The binder covers a patch of the ribonuclease VapC from Alphaproteobacteria where helices meet loops, a surface that mixes nonpolar side chains, charged groups and exposed backbone. All structures and binding effects here are computed and would need confirming by experiment.

Target: MIVDASVALQWLVQEDGSDAALALLDEGPLTAPDLIFPEVANGLWKKVQRGELQRLPDTLGRLGSILDRIEPTAPCLERATAIAVELRHSAYDCFYLALAEVMDDVVVTSDRKLLRRCADTAFAARLRTLGATA

Starting binder: SEEKAEKLLERLKKALKKPDDDEEAKKEIKKILKEAVEELGDDIDEFEERAVELMKEYRKKNRKGLKKLLKFVQDFEKLADEKFKKKKKEAKQ

Co-folded model of the target and the binder:
């Protein structure tokens, strides 16, 4: 399965979804595109800026220990762009959908905006809400 | 000190080898967590770094141990962050 930055942040910072994110370790290989790293950095920066996090965790070591596979984003560029135009949604999230198509897999996410955007589209089959049983 | 961080890590490794239903091991892990946050002082970052390095060893050979270690580090980070927040508030007063 593929995970996005919303899931990764719940491994790095204790939040309501953190136990559900930990449970993914029992379900099989965890994959992410290398785009996940700048997205995690941005998410941590926002938490510090908001006063929600005072101290930065060790991110690279932890993500490297949890993720079984890191995929390059470049091969997904054309398809991710096409999906982003179709959905009228951020291209960053659409790289995850493109990767899921290539791998014939699903993206596990807690991003409610992404989930709502895809709900009435064929891409709904490529998404799973964090905490939902497979 | 560095020596105390090493002793806590070795205690953690030992506790993580126990079965999932070992209640004494669960209590020991919680005790190690409290001791790491309260007693390490400036070595708290080094302890975290070493625990994360241990995750690399567990990744391929000890999936259940990895999950327990990740939970430990996650709880450790929360408590360390709360302690750091307290120090910042006290320094401003």
């Amino acid at each position: 399965m593929i995970v996005d930055a919303s899931v990764a942040l719940q491994w790095l910072v204790q939040e309501d979804g953190s136990d559900a994110a930990l449970a993914l370790l029992d379900e099989g290989p965890l994959t992410a595109p290398d785009l996940i790293f700048p997205e995690v950095a941005n998410g941590l920066w926002k938490k510090v800026q908001r006063g929600e996090l005072q101290r930065l965790p060790d991110t690279l070591g932890r993500l490297g220990s949890i993720l079984d596979r890191i995929e390059p984003t470049a091969p997904c560029l054309e398809r991710a762009t096409a999906i982003a135009v179709e959905l009228r949604h951020s291209a960053y999230d659409c790289f995850y959908l493109a990767l899921a198509e290539v791998m014939d897999d699903v993206v596990v996410t807690s991003d409610r905006k992404l989930l709502r955007r895809c709900a009435d589209t064929a891409f709904a089959a490529r998404l799973r809400t964090l905490g939902a049983t497979a | 000190s560095e020596e105390k961080a090493e002793k806590l890590l070795e205690r953690l490794k030992k506790a993580l080898k126990k079965p999932d239903d070992d209640e004494e091991a669960k209590k020991e892990i919680k005790k190690i967590l409290k001791e790491a946050v309260e007693e390490l002082g400036d070595d708290i970052d080094e302890f975290e770094e070493r625990a994360v390095e241990l995750m690399k060893e567990y990744r391929k050979k000890n999936r259940k141990g990895l999950k327990k270690l990740l939970k430990f580090v996650q709880d450790f980070e929360k408590l360390a962050d709360e302690k750091f927040k307290k120090k910042k508030k006290e320094a401003k007063q």

Mutations are always in the binder. Each variant is built on and compared with the template, the best design so far.

## Positions 48 and 55

What does E48->L + M55->L do, given that E48 pairs with target R55 and touches D58, while M55 rests against target R62 and S65? The pair is predicted to be neutral. L55 keeps both neighbors and L48 only grazes target R55, so that salt bridge seems dispensable.

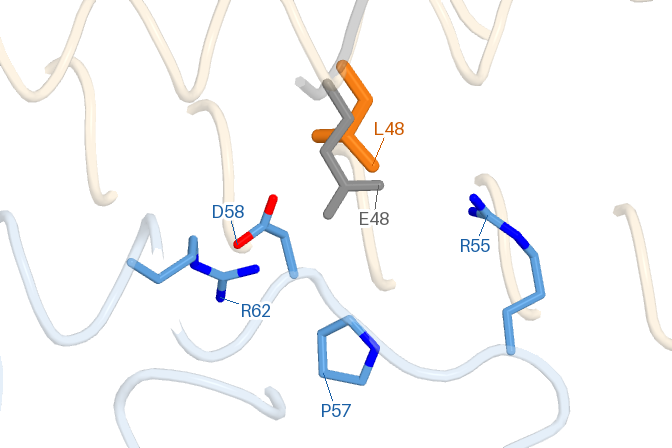
E48->L beside target R55, P57, D58 and R62, with the old side chain gray, the new one orange and target residues blue. Throughout, dashed lines are the polar contacts of just the one model drawn; the text follows the consensus of the predictions, so the two can differ.

## Positions 55 and 77

How does M55->L + E77->I fare, when M55 meets target R62 and S65, and E77 pairs with target R55 and touches P57? It ranks worse. I77 keeps target P57 but cannot form the salt bridge, and L55 loses steady contact. Since L55 was tolerated before, isoleucine may fit poorly at 77.

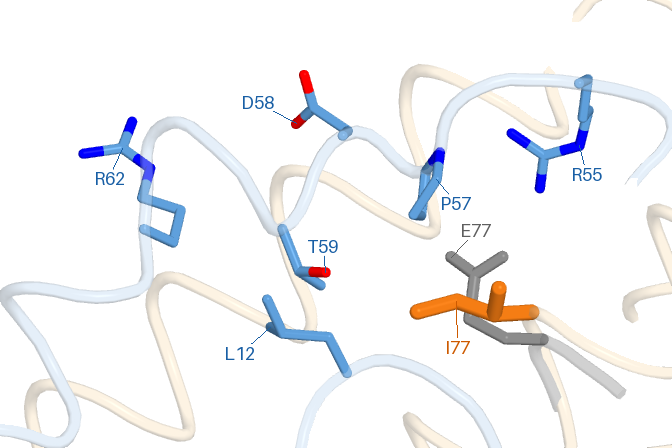
E77->I near target R55, P57 and R62.

## Positions 44 and 88

I44 brushes target R55, and K88 hydrogen-bonds to target Q54. What follows from I44->V + K88->V? Computed binding goes down. V44 still brushes target R55, but V88, short and nonpolar, has no lasting partner, a plausible cause.

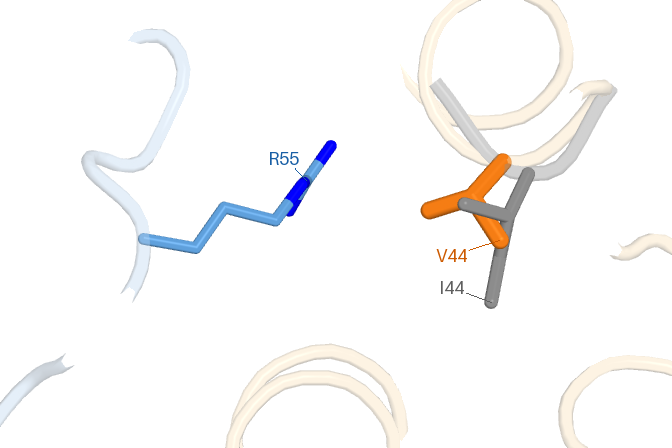
I44->V beside target R55.

## Positions 59 and 74

R59 pairs with target D68 and bonds to the backbone of S65, L67 and D68, while Q74 bonds to the backbone of target Q10 and W11. How do rings compare, in R59->H + Q74->Y? They are expected to hurt, and the binder cannot be placed reliably. Histidine probably lacks arginine's reach and charge, though tyrosine may share the blame.

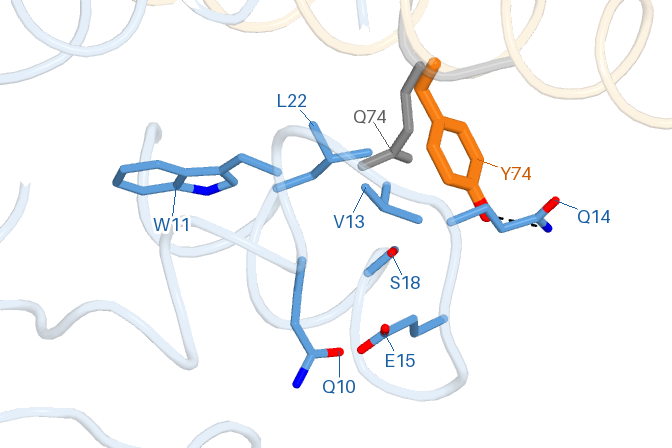
Q74->Y near target Q10, W11, Q14 and L22.

## Positions 52 and 74

What about V52->L + Q74->S, where V52 lies against target G61 and Q74 bonds to the backbone of target Q10 and W11? Computed binding hardly moves. L52 stays on target G61, and S74 hydrogen-bonds to target Q14 instead, suggesting that glutamine's bonds are replaceable.

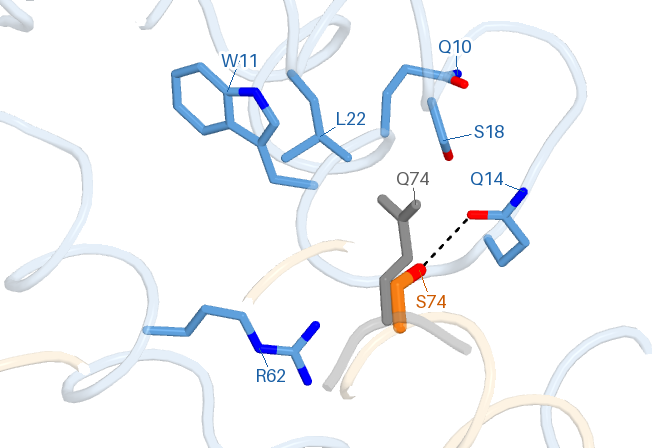
Q74->S near target Q10, W11 and Q14.

## Positions 59 and 81

R59 bonds around target S65 to D68, and D81 touches target L53 and bonds to the backbone of Q54 and R55. What happens with R59->M + D81->F? It is predicted to diminish binding sharply, and no dependable arrangement emerges. Neither replacement can supply those hydrogen bonds, so two anchors probably go at once.

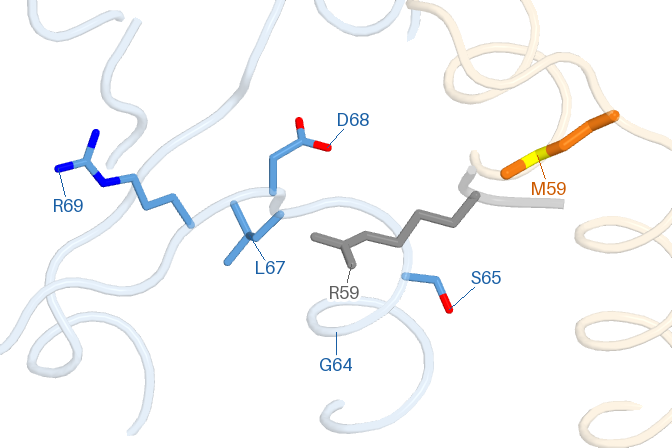
R59->M, laid onto the template's pose, near target S65, L67 and D68.

## Positions 67 and 73

K67 lies on target L22 and L25 and pairs with D26; V73 touches target R62. Where does K67->V + V73->D lead? It ranks far worse, with the binder's placement uncertain. Valine cannot form a salt bridge, and aspartate may be costly to bury even beside an arginine.

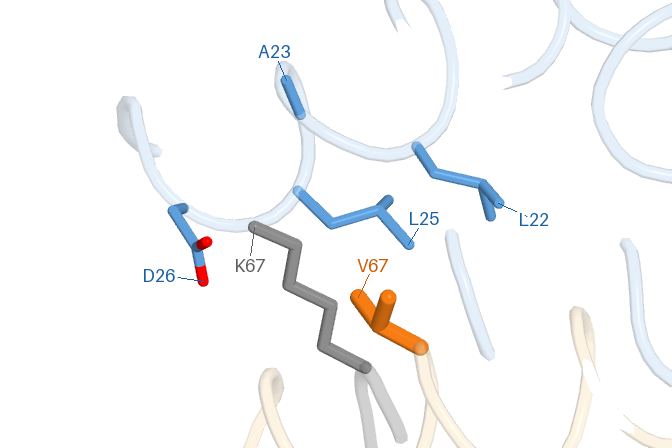
K67->V near target L22, L25 and D26.

## Positions 39 and 74

E39 has no steady partner on the target, while Q74 bonds to the backbone of target Q10 and W11. What does E39->L + Q74->L bring? Computed binding goes up greatly, and this variant becomes the template. L74 nestles against target W11, L12, V13, Q14 and L22, while L39 remains out of contact. Covering this largely nonpolar patch is the likely gain, although the two mutations are not tested apart.

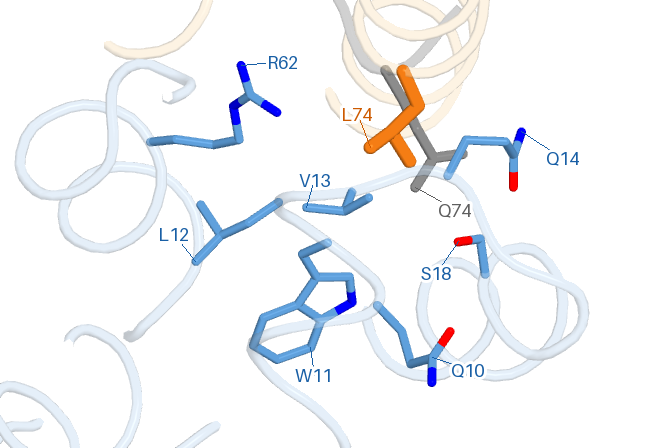
Q74->L among target W11, L12, V13 and Q14.

## Positions 66 and 81

How does L66->K + D81->E compare, with L66 resting on target L25 and D81 bonding to the backbone of target Q54 and R55? It is predicted to be strongly deleterious, and the complex is poorly defined. Lysine brings charge to a nonpolar contact, and glutamate may be too long for aspartate's bonds.

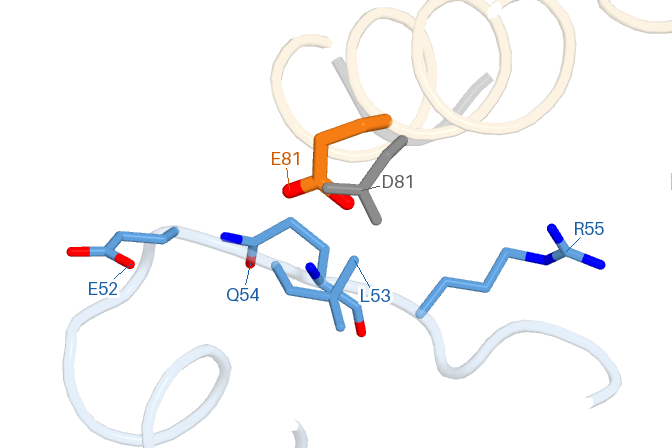
D81->E, laid onto the template's pose, near target L53, Q54 and R55.

## Positions 52 and 85

V52 now contacts target D58 and G61, and K85 leans on target Q54. What comes of V52->N + K85->H? Computed binding goes down steeply. N52 hydrogen-bonds to target D58, but H85 loses touch, the binder shifts, and R59 releases target S65 and L67. The new bond apparently cannot repay these losses.

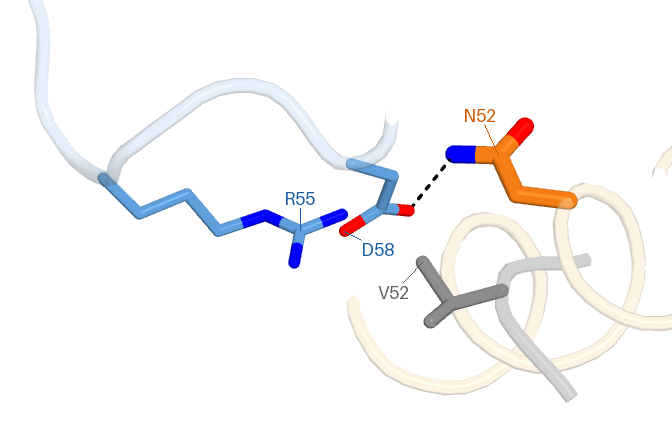
V52->N near target R55 and D58, with the old binder laid onto the new pose.

## Positions 66 and 74

L66 touches target L25, and L74 covers the patch around target W11. What is the effect of L66->G + L74->R? It is expected to hurt badly, and no trustworthy pose results. Glycine removes packing and can loosen a helix, while arginine would put charge among nonpolar groups.

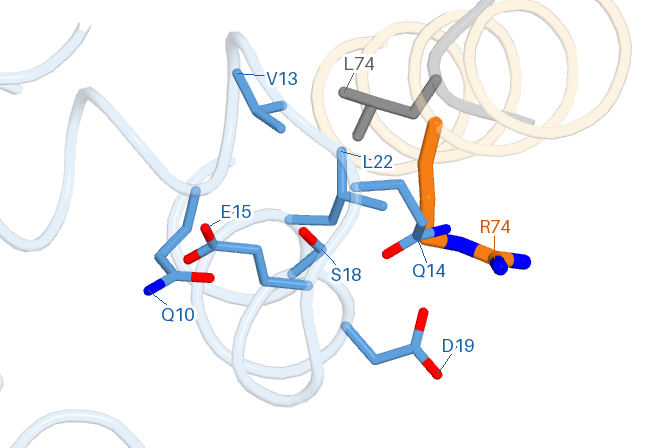
L74->R, laid onto the template's pose, near target V13, Q14 and L22.

## Positions 48 and 63

E48 pairs with target R55; R63 pairs with target D68 and bonds to the backbone of L25. How does E48->P + R63->E rank? Far worse, with no clear docking position. Leucine was tolerated at 48, so likelier causes are proline disrupting the helix or E63 repelling target D68.

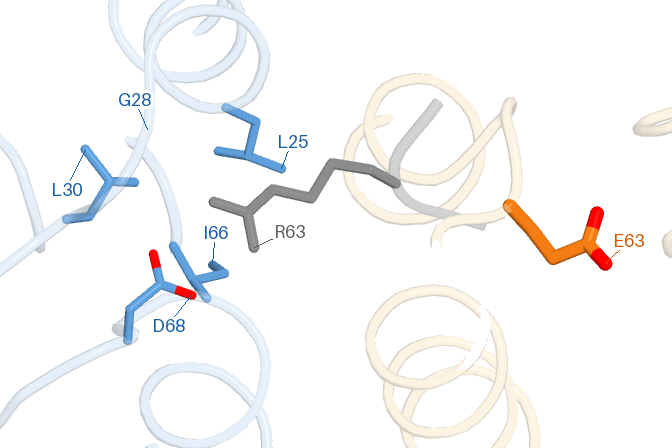
R63->E, laid onto the template's pose, near target L25, I66 and D68.

## Positions 66 and 84

What happens with L66->D + F84->M, where L66 meets target L25 and F84 meets target Q54? The pair is predicted to diminish binding greatly. D66 pairs with target R62 and bonds to S65, but M84 loses contact. The binder shifts, breaking D45's salt bridge to target R55 and bringing E48 near the like-charged target D58. The new bonds seem to come at the expense of overall fit.

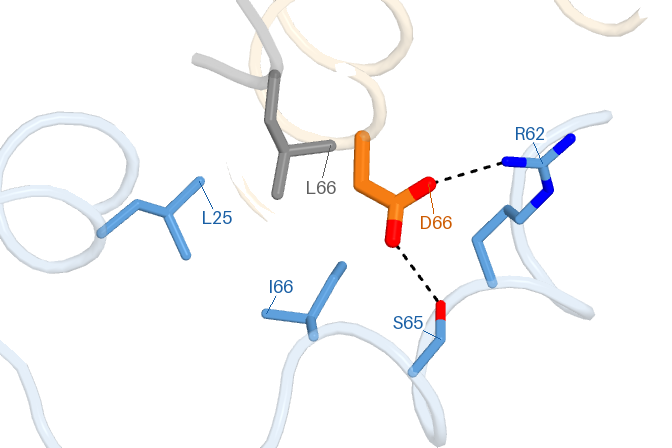
L66->D near target L25, R62, S65 and I66.

## Positions 59 and 67

R59 pairs with target D68 and bonds to nearby backbone, while K67 touches target L22 and pairs with D26. What does R59->Y + K67->L do? It ranks worse. L67 lies against target L22 and L25, but Y59 finds no steady partner. The added packing probably cannot replace the lost polar contacts.

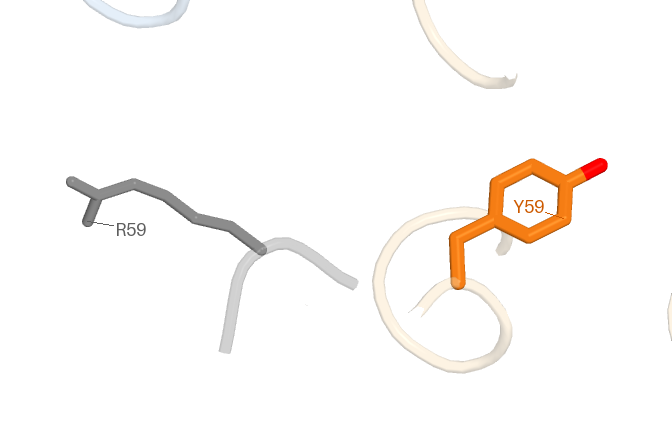
R59->Y, with the old binder laid onto the new pose and no target residue close enough to draw.

## Positions 74 and 81

L74 sits against target W11 through Q14 and L22, and D81 bonds to the backbone of target Q54 and R55. How do two tyrosines fare, in L74->Y + D81->Y? Computed binding goes far down. Y74 bonds to the backbone of target W11 but loses L12 and V13, Y81 merely touches target Q54, and R59 parts from target D68. The rings may be too bulky to seat the helix properly.

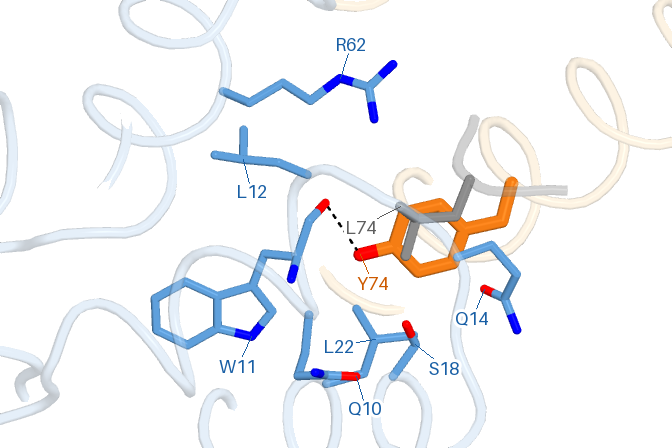
L74->Y near target W11, L12, Q14 and L22.

## Positions 70 and 74

L70 contacts target W11, L22, R62 and I66, sharing the first two with L74. What follows from L70->K + L74->T? It is predicted to be highly deleterious, and the binder's position becomes unclear. A charged residue and a small polar one presumably cover this greasy surface poorly.

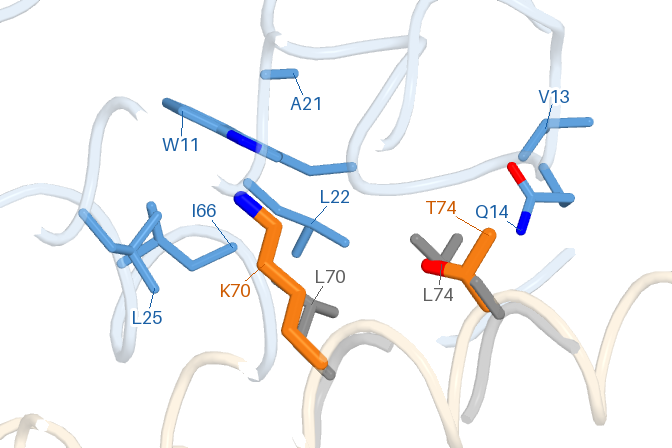
L70->K + L74->T, laid onto the template's pose, near target W11, V13, L22 and I66.

## Positions 49 and 77

E49 has no steady target contact, and E77 now pairs with target R62. What does E49->K + E77->G do? It is predicted to boost binding and becomes the template. K49 stays out of contact and G77 only skims target R55, but V52 gains target R62 and M55 gains target S65 and I66. Glycine may leave room for closer packing that isoleucine did not, though the contacts do not establish which mutation matters.

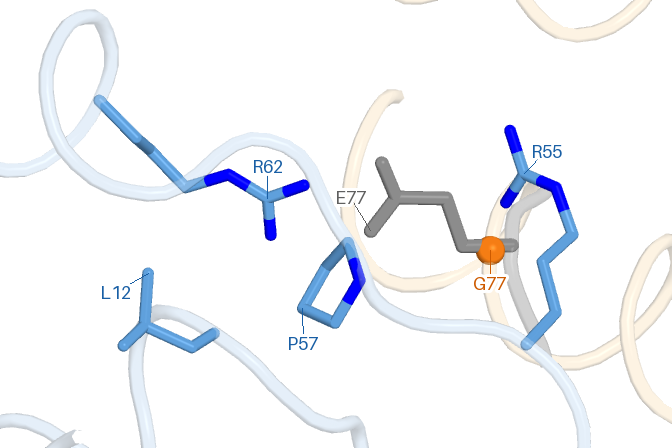
E77->G near target R55, P57 and R62.

## The resulting binder

The best design carries E39->L + E49->K + Q74->L + E77->G. It ranks far better than the start, and its interface is predicted with confidence.

Final binder: SEEKAEKLLERLKKALKKPDDDEEAKKEIKKILKEAVELLGDDIDEFEKRAVELMKEYRKKNRKGLKKLLKFVLDFGKLADEKFKKKKKEAKQ

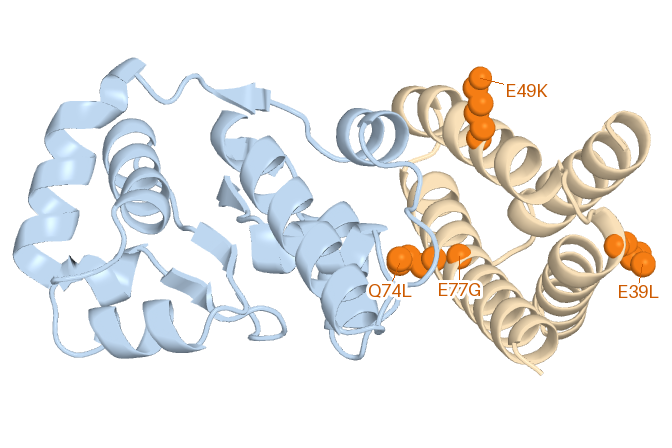
The whole complex, with the target pale blue, the binder pale orange and side chains differing from the start as orange spheres.

## What this target wants

The predictions favor a nonpolar center, with binder L66, L70 and L74 covering target W11, L12, V13, L22, L25 and I66. Leucine looks best among the residues tried at 74. Binder positions 52 and 55 suit moderate nonpolar side chains, and 77 may benefit from being small.

Around this center, the predictions favor keeping binder R59 and R63 facing target D68, K67 facing target D26, and the short D81 bonding to the backbone of target Q54 and R55. Binder F84, K85 and K88 also appear worth keeping against target Q54.

They disfavor charge in the nonpolar center, aromatic rings at binder positions 59, 74 and 81, proline at 48 and an acid at 63. Because mutations come in pairs, each preference remains an inference.